# Antibody replacements against an archaeal CRM domain-containing protein

The target is a CRM domain-containing protein from Archaea: MYHMWKNFQDKPEGFNMKSIPSRILKLSADPSMRPTVRVGKSGSTEAIIAELKDQLENRELVKVKANRGIVGNSSERGGLFTSLAIQTGSRLVFQRGNVAVFWSGK

The starting antibody Fv, numbered sequentially along each chain, is: VH: QVQLQESGPGLVKPSQTLSLTCSFSGFSLSTSGYSVGWIRQPSGKGLEWLAHITYSDIKLYNPSLKSRLTISKDTSKNQVSLKITSVTAADTAVYFCARLGFLKVSLDSWGQGTLVTVSS VL: DIQMTQSTSSLSASVGDRVTITCRASQSILGILNWYQQKPGKAVKLLIYWASKLYSGVPSRFSGSGSGTDYTLTISSLQQEDFATYFCQQVTSYPITFGQGTKLEIK

Here is the predicted structure of the unmutated complex.
């Protein structure tokens, strides 16, 4: 299950407010997409946010995988991925288990 | 330890710009995971989220007020500011600033609030 | 926008009572639901995050439960200091939204 964050934005700062195209939804659910950002037991939240933000500057979609020891239940998984979307100004467009896909809105 | 305090003008005339400052201590926006946001409450009514700003300078606004809001930070002073343009009586409220935590995704520390009245 | 509805705006109770406050989301919020306590002239306090996790320093008489769209806050034995207004909040979708509040009053 995924959440759509819908907001109107008059200025091109921060969080993307566009509707999610059906193409993006389809691509984000493709199981062949490899995660390129991993969230481990490392304490460097800044490094994870910076890496995701950097990849989203260059890609439409970035898949993140969280190690099992970091997230335990659906609330904890939801909290982590929601926080990453907030901190990078991106859209959470797919989530299943310990993986999530973020859309840059470009 | 973590403390936030709002400051504002008290009284603002219609059509003017409302400027608010949140001063905080016990944490820094140069530290990962935290954001500071603004929430308001008109008398006898519920809470309305306005905006927040992250340590990495991502700014998010309530879309119902987006065109009138500007949030900014001064990390060296541990301050976050909010401007609301073209105010009307509907902007009369108590204004709170609060810290948003990373994993908890919750407003875990709030200021006491500052009343702003929009009146001729 | 996700609307958060607290169907009871005011609730009367006595010290020692068990109190339950409800909150409904207009769509699933995946258990990312916060509860806050507000008293006049004081900073708002976080009580519960992730629907059921007690925030540090909050008395154990407070508990939260729920999933999907339906959530509750329970105070197992009401104390004098618990008379306040309680708000639920979702953060899974922007804009961040709150319930309209439930005021807990002395009976």
């Amino acid at each position: 299950m995924y959440h759509m964050w819908k907001n109107f934005q008059d200025k091109p700062e921060g969080f993307n407010m566009k509707s999610i195209p059906s193409r993006i939804l389809k691509l984000s659910a493709d199981p062949s997409m490899r995660p390129t950002v991993r969230v481990g037991k490392s304490g460097s939240t800044e490094a994870i946010i910076a890496e995701l933000k950097d990849q989203l500057e260059n890609r439409e979609l970035v898949k993140v995988k969280a190690n099992r020891g970091i997230v335990g239940n659906s609330s904890e998984r939801g909290g982590l991925f929601t926080s990453l979307a907030i901190q990078t100004g991106s859209r959470l467009v797919f989530q299943r288990g310990n993986v999530a896909v973020f859309w840059s809105g470009k | 330890q973590v403390q936030l305090q709002e400051s504002g003008p008290g009284l603002v005339k219609p059509s003017q710009t409302l400027s608010l400052t949140c001063s905080f201590s016990g944490f820094s926006l140069s530290t990962s995971g935290y954001s500071v946001g603004w929430i308001r409450q008109p008398s006898g009514k519920g809470l309305e989220w306005l905006a927040h700003i992250t340590y990495s300078d991502i700014k998010l606004y309530n879309p119902s007020l987006k065109s009138r809001l500007t949030i900014s930070k001064d990390t060296s002073k541990n301050q976050v500011s909010l401007k609301i343009t073209s105010v009307t009586a509907a902007d009369t409220a108590v204004y709170f600033c609060a810290r948003l935590g990373f994993l908890k995704v919750s407003l875990d520390s709030w200021g006491q609030g500052t009343l702003v009245t929009v009146s001729s | 926008d996700i609307q958060m509805t607290q169907s009871t705006s005011s609730l009367s109770a006595s010290v020692g009572d068990r109190v339950t406050i409800t909150c409904r989301a207009s769509q699933s919020i995946l258990g990312i639901l916060n509860w806050y306590q507000q008293k006049p002239g004081k900073a708002v306090k976080l009580l519960i995050y992730w629907a059921s996790k007690l925030y540090s320093g909050v008395p154990s008489r407070f508990s939260g439960s729920g999933s999907g769209t339906d959530y509750t806050l329970t105070i197992s034995s009401l104390q004098q200091e618990d008379f306040a207004t309680y708000f639920c909040q979702q953060v899974t979708s922007y804009p961040i939204t709150f319930g309209q509040g439930t005021k807990l009053e002395i009976k």

All structures and binding outcomes here are predictions from modeled complexes, not measurements.

## VL S93→D

VL S93, in CDR-L3, has no steady contact with the target. What happens when it becomes aspartate?

The mutant ranks better, and the replacement is kept. VL D93 forms a salt bridge with target R91, the likely source of the gain. The pose also shifts: VH L103 takes over from VH F102 in making a backbone hydrogen bond to target S83, and VH S56 loses its backbone bond to target K53.

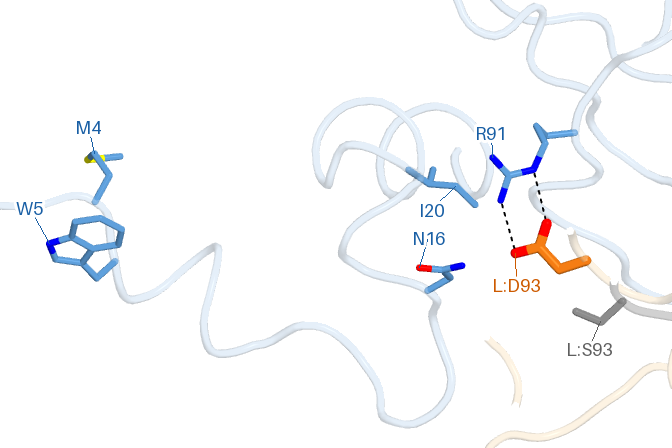
VL S93→D, with the old side chain in gray, the new one in orange, and target residues including W5, I20 and R91 in blue. Only one of the repeated predictions is pictured each time, with dashes for its possible hydrogen bonds; the description keeps to bonds found in a majority of the models.

## VH V105→S

VH V105, in CDR-H3, rests against target G79 and T82. How does serine fare there?

It ranks far worse, so valine stays. In a shifted pose, the serine hydrogen-bonds to the backbone of target G79 and S83, while VH T54 and VH F102 lose packing against target I86 and S83, respectively. This helix face probably needs nonpolar cover, for which the new hydrogen bonds are a poor substitute.

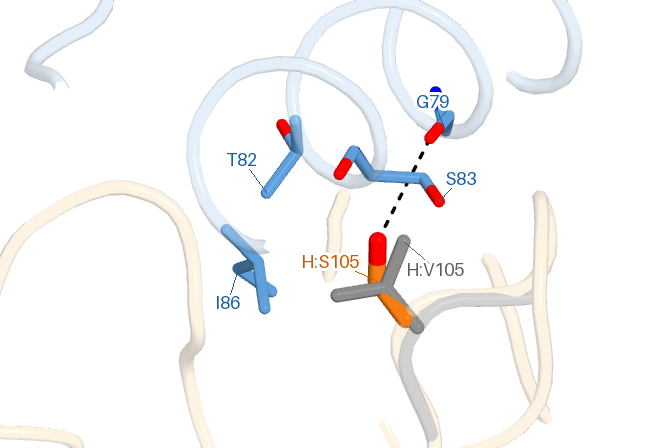
VH V105→S beside target G79, T82, S83 and I86, with the old binder laid onto the new pose.

## VH L100→I and VL V91→S

VH L100 packs against target I86, while VL V91 grazes target T82 and I86. What follows from replacing them with isoleucine and serine?

The pair ranks far worse and is dropped. The mutant has no reliable modeled pose, so its contacts are unknown. Moving a side-chain branch and adding a hydroxyl may disturb the nonpolar surroundings of target I86, but either replacement could be responsible.

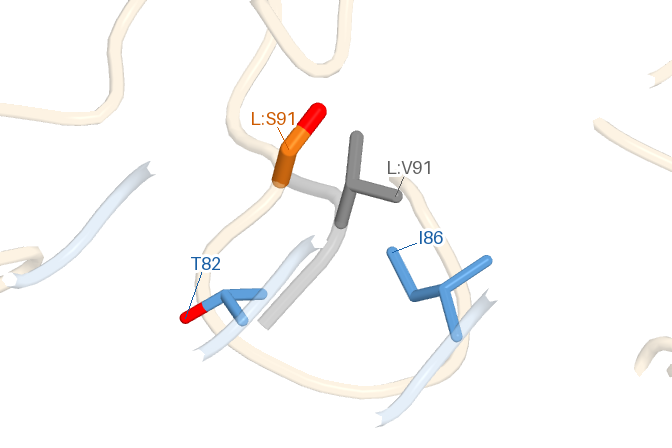
VL V91→S near target T82 and I86.

## VH L60→Q and VL Y55→H

VH L60, in CDR-H2, lightly touches target I86 and G89, and VL Y55, in CDR-L2, makes no lasting contact. How do glutamine and histidine compare?

Together they rank better, and both join the best design so far. VH Q60 only brushes target F15, M17 and G89, and VL H55 still has no steady partner. These contacts do not explain the gain or show which replacement supplies it.

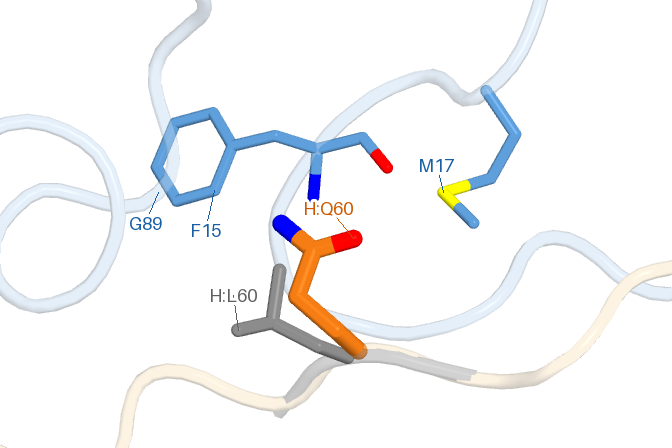
VH L60→Q near target F15, M17 and G89, with the old binder laid onto the new pose.

## VL D93→G

VL D93 makes the salt bridge with target R91. What is the effect of removing its side chain?

The glycine mutant ranks worse, and aspartate is retained. VL G93 has no steady target contact, the pose moves, and VH T54 comes away from target I86. Glycine may also loosen the loop, but the missing charge pair would explain why both it and serine fall behind aspartate.

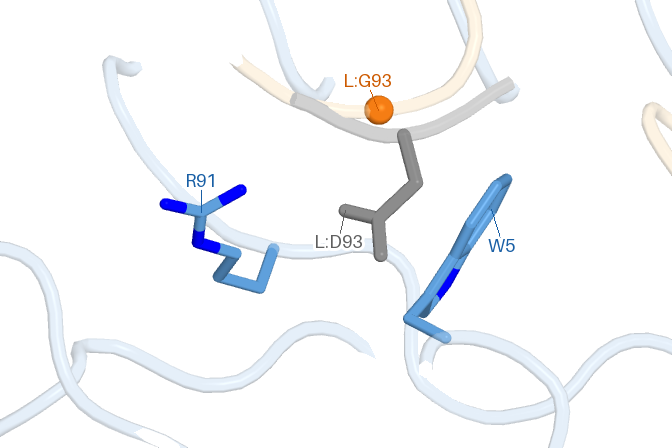
VL D93→G with target W5 and R91.

## VH I58→V

VH I58, in CDR-H2, lies against target K53 and T88. Where does the smaller valine leave the design?

It ranks about the same, and isoleucine stays. Although the pose shifts, VH V58 packs against the same target residues, suggesting that isoleucine's extra carbon contributes little here.

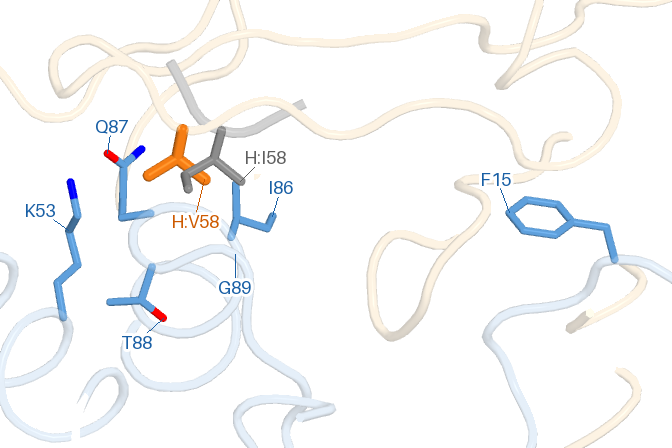
VH I58→V among target residues including K53, T88 and G89.

## VH T54→S and VH V105→S

VH T54 contacts target I86 and Q87, and VH V105 covers target G79 and T82. What happens with serine at both positions?

This mutant ranks far worse, and neither replacement is kept. It cannot be placed on the target with confidence. VH V105→S is very costly alone and could account for the result, leaving the effect of VH T54→S unknown.

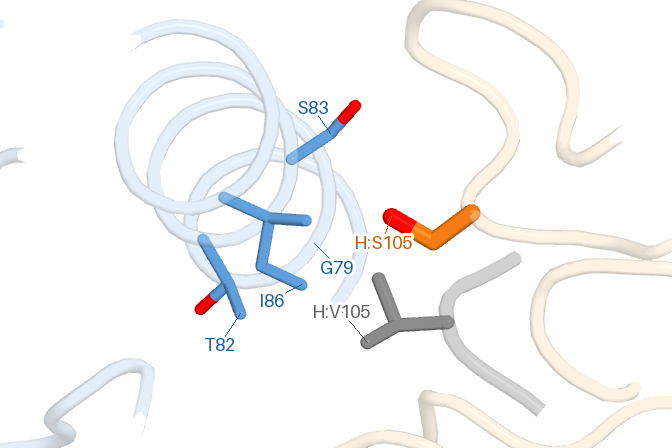
VH V105→S with target G79, T82, S83 and I86.

## VH L103→V and VL I32→V

VH L103 packs against target L80 and hydrogen-bonds through its backbone to target S83. VL I32, in CDR-L1, sits on target G78. What does shortening both to valine do?

The mutant ranks better and becomes the best design so far. VH V103 has no steady contact, while VL V32 spans target G78 and G79. In the shifted pose, VH S32 gains packing and a hydrogen bond with target E46. VH Y55 now hydrogen-bonds to target Q87 in place of VH G33 and VH S35, and VH T54 leaves target I86.

Glycines leave a helix surface exposed, so smaller side chains may let the antibody settle more closely against it. Neither replacement can be credited alone.

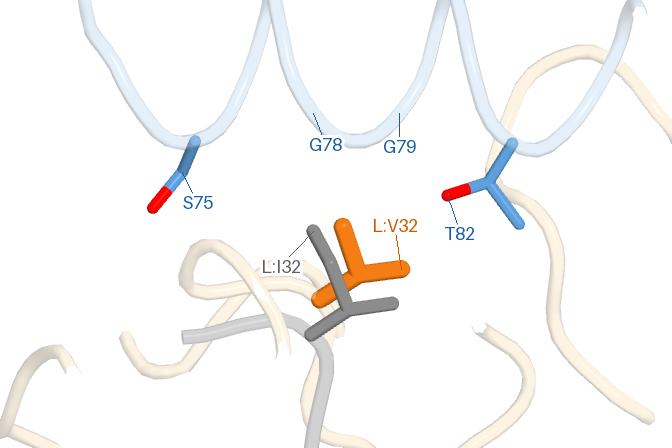
VL I32→V beside target S75, G78, G79 and T82.

## VH V36→W and VL D93→S

VH V36, in CDR-H1, has no steady target contact, whereas VL D93 pairs with target R91. How does the design fare with tryptophan and serine in their places?

It ranks far worse, and both are discarded. VH W36 finds no target partner, VL S93 only skims target R91, VH S32 loses its hold on target E46, and VH Y55 stops packing against target Q87. The broken salt bridge probably contributes, and the bulky tryptophan may also displace its own loop.

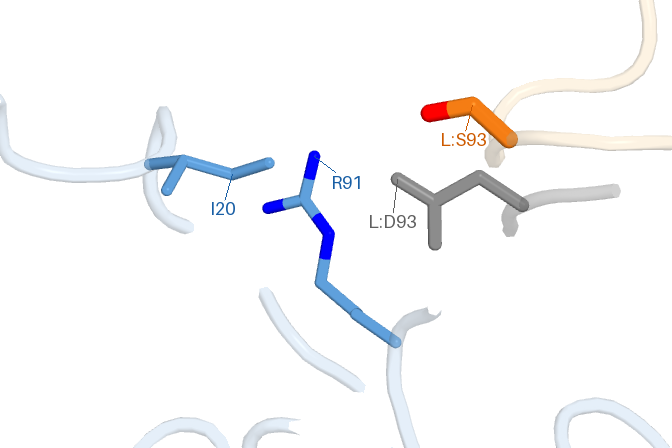
VL D93→S near target I20 and R91.

## VL Y94→V

In the best design so far, VL Y94 in CDR-L3 makes only glancing contact with target I86. What comes of exchanging it for valine?

Valine ranks worse, so tyrosine remains. VL V94 has no steady contact, and the pose shifts, bringing VH I58 against target K53. Such small contact changes do not readily explain the result, though the aromatic ring may help support the loop that carries VL D93.

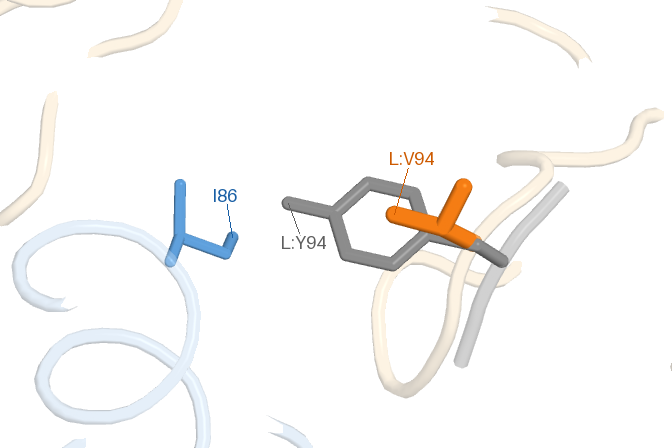
VL Y94→V with target I86.

## VH Y55→V and VH F102→I

VH Y55 packs against target Q87 and hydrogen-bonds to it. VH F102 lies on target I86 and Q87, with its backbone bonded to target S83. How do valine and isoleucine compare with these rings?

The mutant ranks worse and is set aside. VH V55 loses steady contact, while VH I102 keeps the backbone bond and the packing against target Q87 but no longer reaches target I86. As the pose moves, VH S32 also loses packing against target E46. The smaller side chains probably cover the helix less well, although their separate costs are unknown.

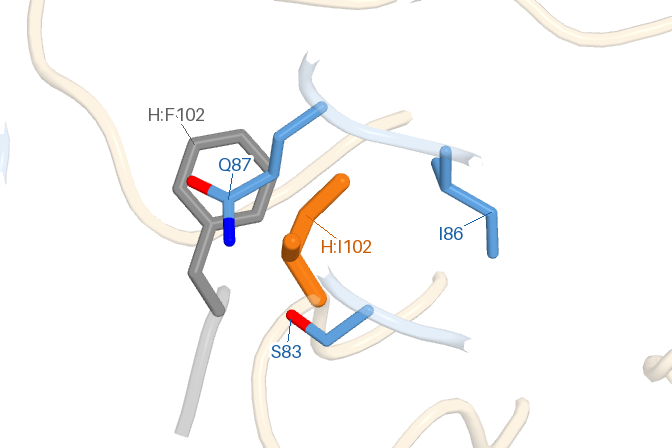
VH F102→I beside target S83, I86 and Q87.

## VH I58→M and VH V105→L

VH I58 now rests on target T88 and G89, and VH V105 on target G79, T82 and S83. What happens with the longer methionine and leucine?

The combination ranks far worse and is not carried forward. VH M58 contacts target Q87 and G89, and VH L105 keeps valine's partners. New packing appears elsewhere, but VH Y55 loses its packing against target Q87, and VL G31 its backbone hydrogen bond to target S75. Either longer side chain may push neighboring loops out of position.

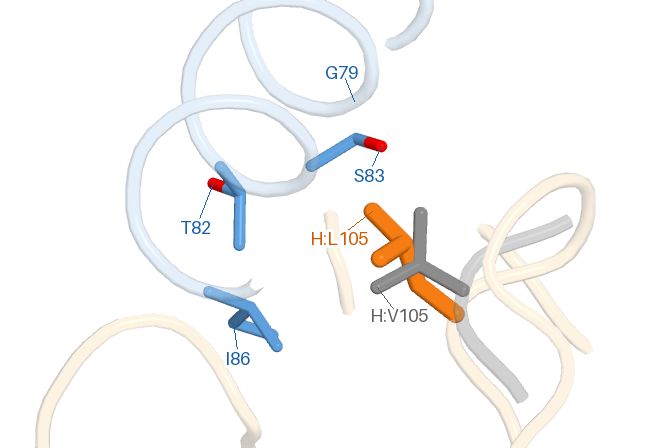
VH V105→L against target G79, T82, S83 and I86.

## VH S56→T and VL G31→R

VH S56 hydrogen-bonds to target K53, and the backbone of VL G31 to target S75. What do threonine and arginine do at these positions?

They rank worse, leaving the best design so far unchanged. VH T56 loses the hydrogen bond and merely brushes target K53 and Q87. VL R31 hydrogen-bonds to target S74 and S75 and packs against the latter. The lost lysine bond, or the loss of glycine's backbone freedom, may outweigh these additions.

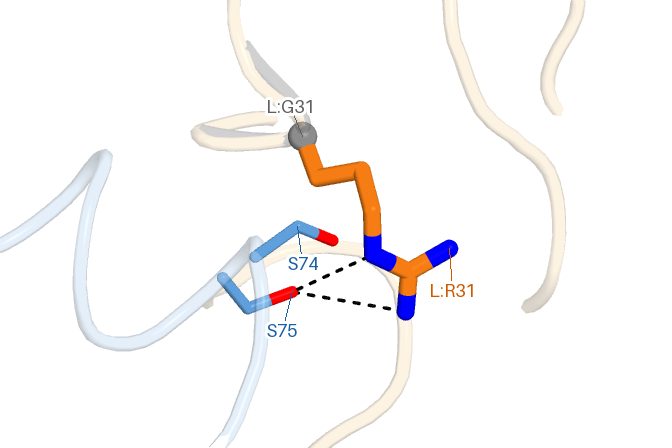
VL G31→R near target S74 and S75, with the old binder laid onto the new pose.

## VL V32→I and VL D93→S

VL V32 covers target G78 and G79, and VL D93 bridges to target R91. What results from returning both to their starting residues?

The mutant ranks far worse, so valine and aspartate stay. VL I32 reaches target S75 as well as the glycines, but VL S93 has no steady partner. The shifted pose costs VL G31 its bond to target S75 and creates a salt bridge between VL K53 and target E76. That bridge apparently cannot offset the losses, which probably stem partly from removing the aspartate.

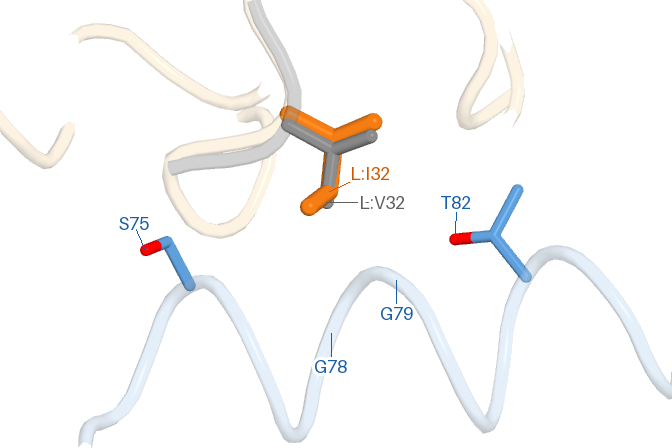
VL V32→I beside target S75, G78, G79 and T82.

## VL V91→L and VL D93→L

VL V91 lightly contacts target T82 and I86, while VL D93 pairs with target R91. How does leucine at both sites perform?

This version ranks worse and is not kept. VL L91 touches the same residues just as lightly, and VL L93 only grazes target L92. The pose shifts, with VL W50 meeting target G79 and VL K53 pairing with target E76. Leucine cannot match arginine's charge, so the lost bridge to target R91 is again a likely cause.

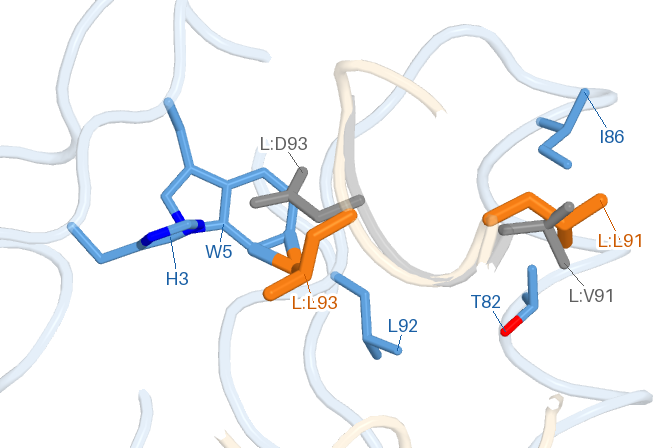
VL V91→L and VL D93→L near target T82, I86 and L92, with the old binder laid onto the new pose.

## VH V105→D and VL D93→P

VH V105 sits against target G79, T82 and S83, and VL D93 engages target R91. What happens when they become aspartate and proline?

The result ranks far worse, and both replacements are dropped. No dependable pose emerges. Burying a charge against the helix is probably costly, while proline cannot form the salt bridge and may distort CDR-L3. Their effects cannot be separated here.

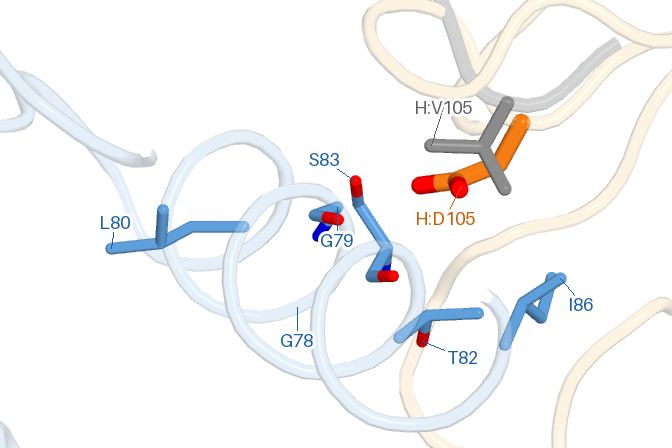
VH V105→D near target G79, T82, S83 and I86, with the mutant laid onto the earlier design's pose.

## VH I58→H

VH I58 packs against target T88 and G89. How does histidine compare?

Histidine ranks worse, and isoleucine is retained. In a shifted pose, VH H58 keeps those partners, adds target K53 and hydrogen-bonds to the backbone of target T88. The contacts alone do not explain the decline. Since valine is tolerated, the site may suit a compact nonpolar side chain better than a polar ring that must shed water.

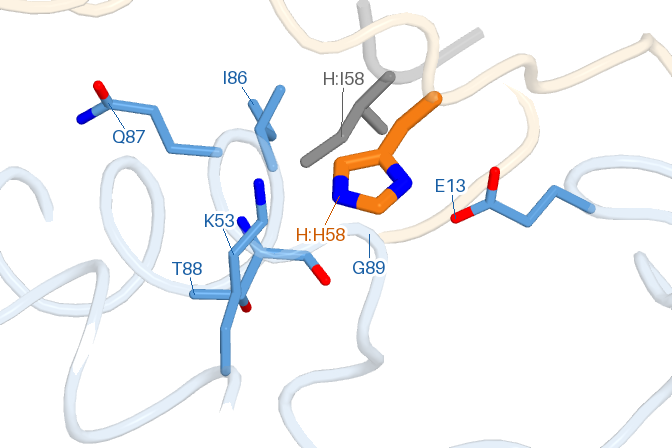
VH I58→H among target residues including K53, T88 and G89.

## The design with VH L60→Q, VH L103→V, VL I32→V, VL Y55→H and VL S93→D

The best design overall ranks far better than the start and has a confidently predicted interface. Its sequence is: VH: QVQLQESGPGLVKPSQTLSLTCSFSGFSLSTSGYSVGWIRQPSGKGLEWLAHITYSDIKQYNPSLKSRLTISKDTSKNQVSLKITSVTAADTAVYFCARLGFVKVSLDSWGQGTLVTVSS VL: DIQMTQSTSSLSASVGDRVTITCRASQSILGVLNWYQQKPGKAVKLLIYWASKLHSGVPSRFSGSGSGTDYTLTISSLQQEDFATYFCQQVTDYPITFGQGTKLEIK

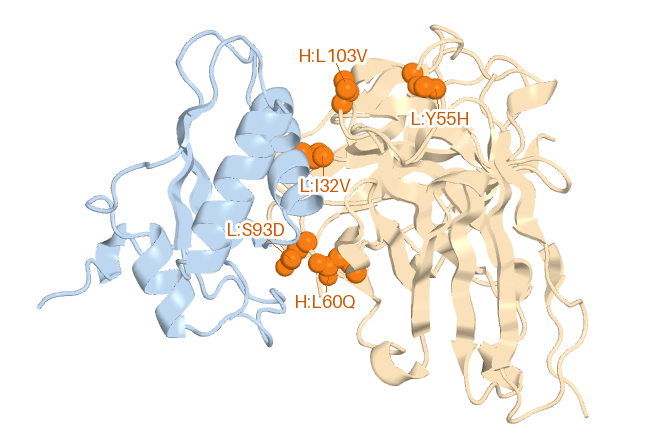
The whole final complex, with the target in pale blue, the binder in pale orange and the side chains that differ from the start as orange spheres.

## What this target wants from a binder

The predictions favor closely fitted nonpolar cover along the target helix from G78 to Q87. VL V32 lies over its glycines, VH V105 meets target G79, T82 and S83, and VH L100 and VH F102 cover target I86. The rings of VH Y55 and VH F102 both pack against target Q87 and are favored, as a pair, over smaller side chains.

Around this core, the clearest predicted preference is for aspartate at VL 93, opposite target R91. VH S32, VH S56 and the backbone of VL G31 supply hydrogen bonds to target E46, K53 and S75, respectively. Isoleucine or valine suits VH 58, and tyrosine is favored over valine at VL 94 despite its light contact.

The predictions argue against giving up the salt bridge to target R91, putting a polar residue at VH 105, or placing histidine at VH 58. Extra bulk at VH 105 or VH 36 is also suspect, though each appears only alongside another replacement. Added hydrogen bonds are no guarantee of better predicted binding, especially where they replace nonpolar packing on the helix.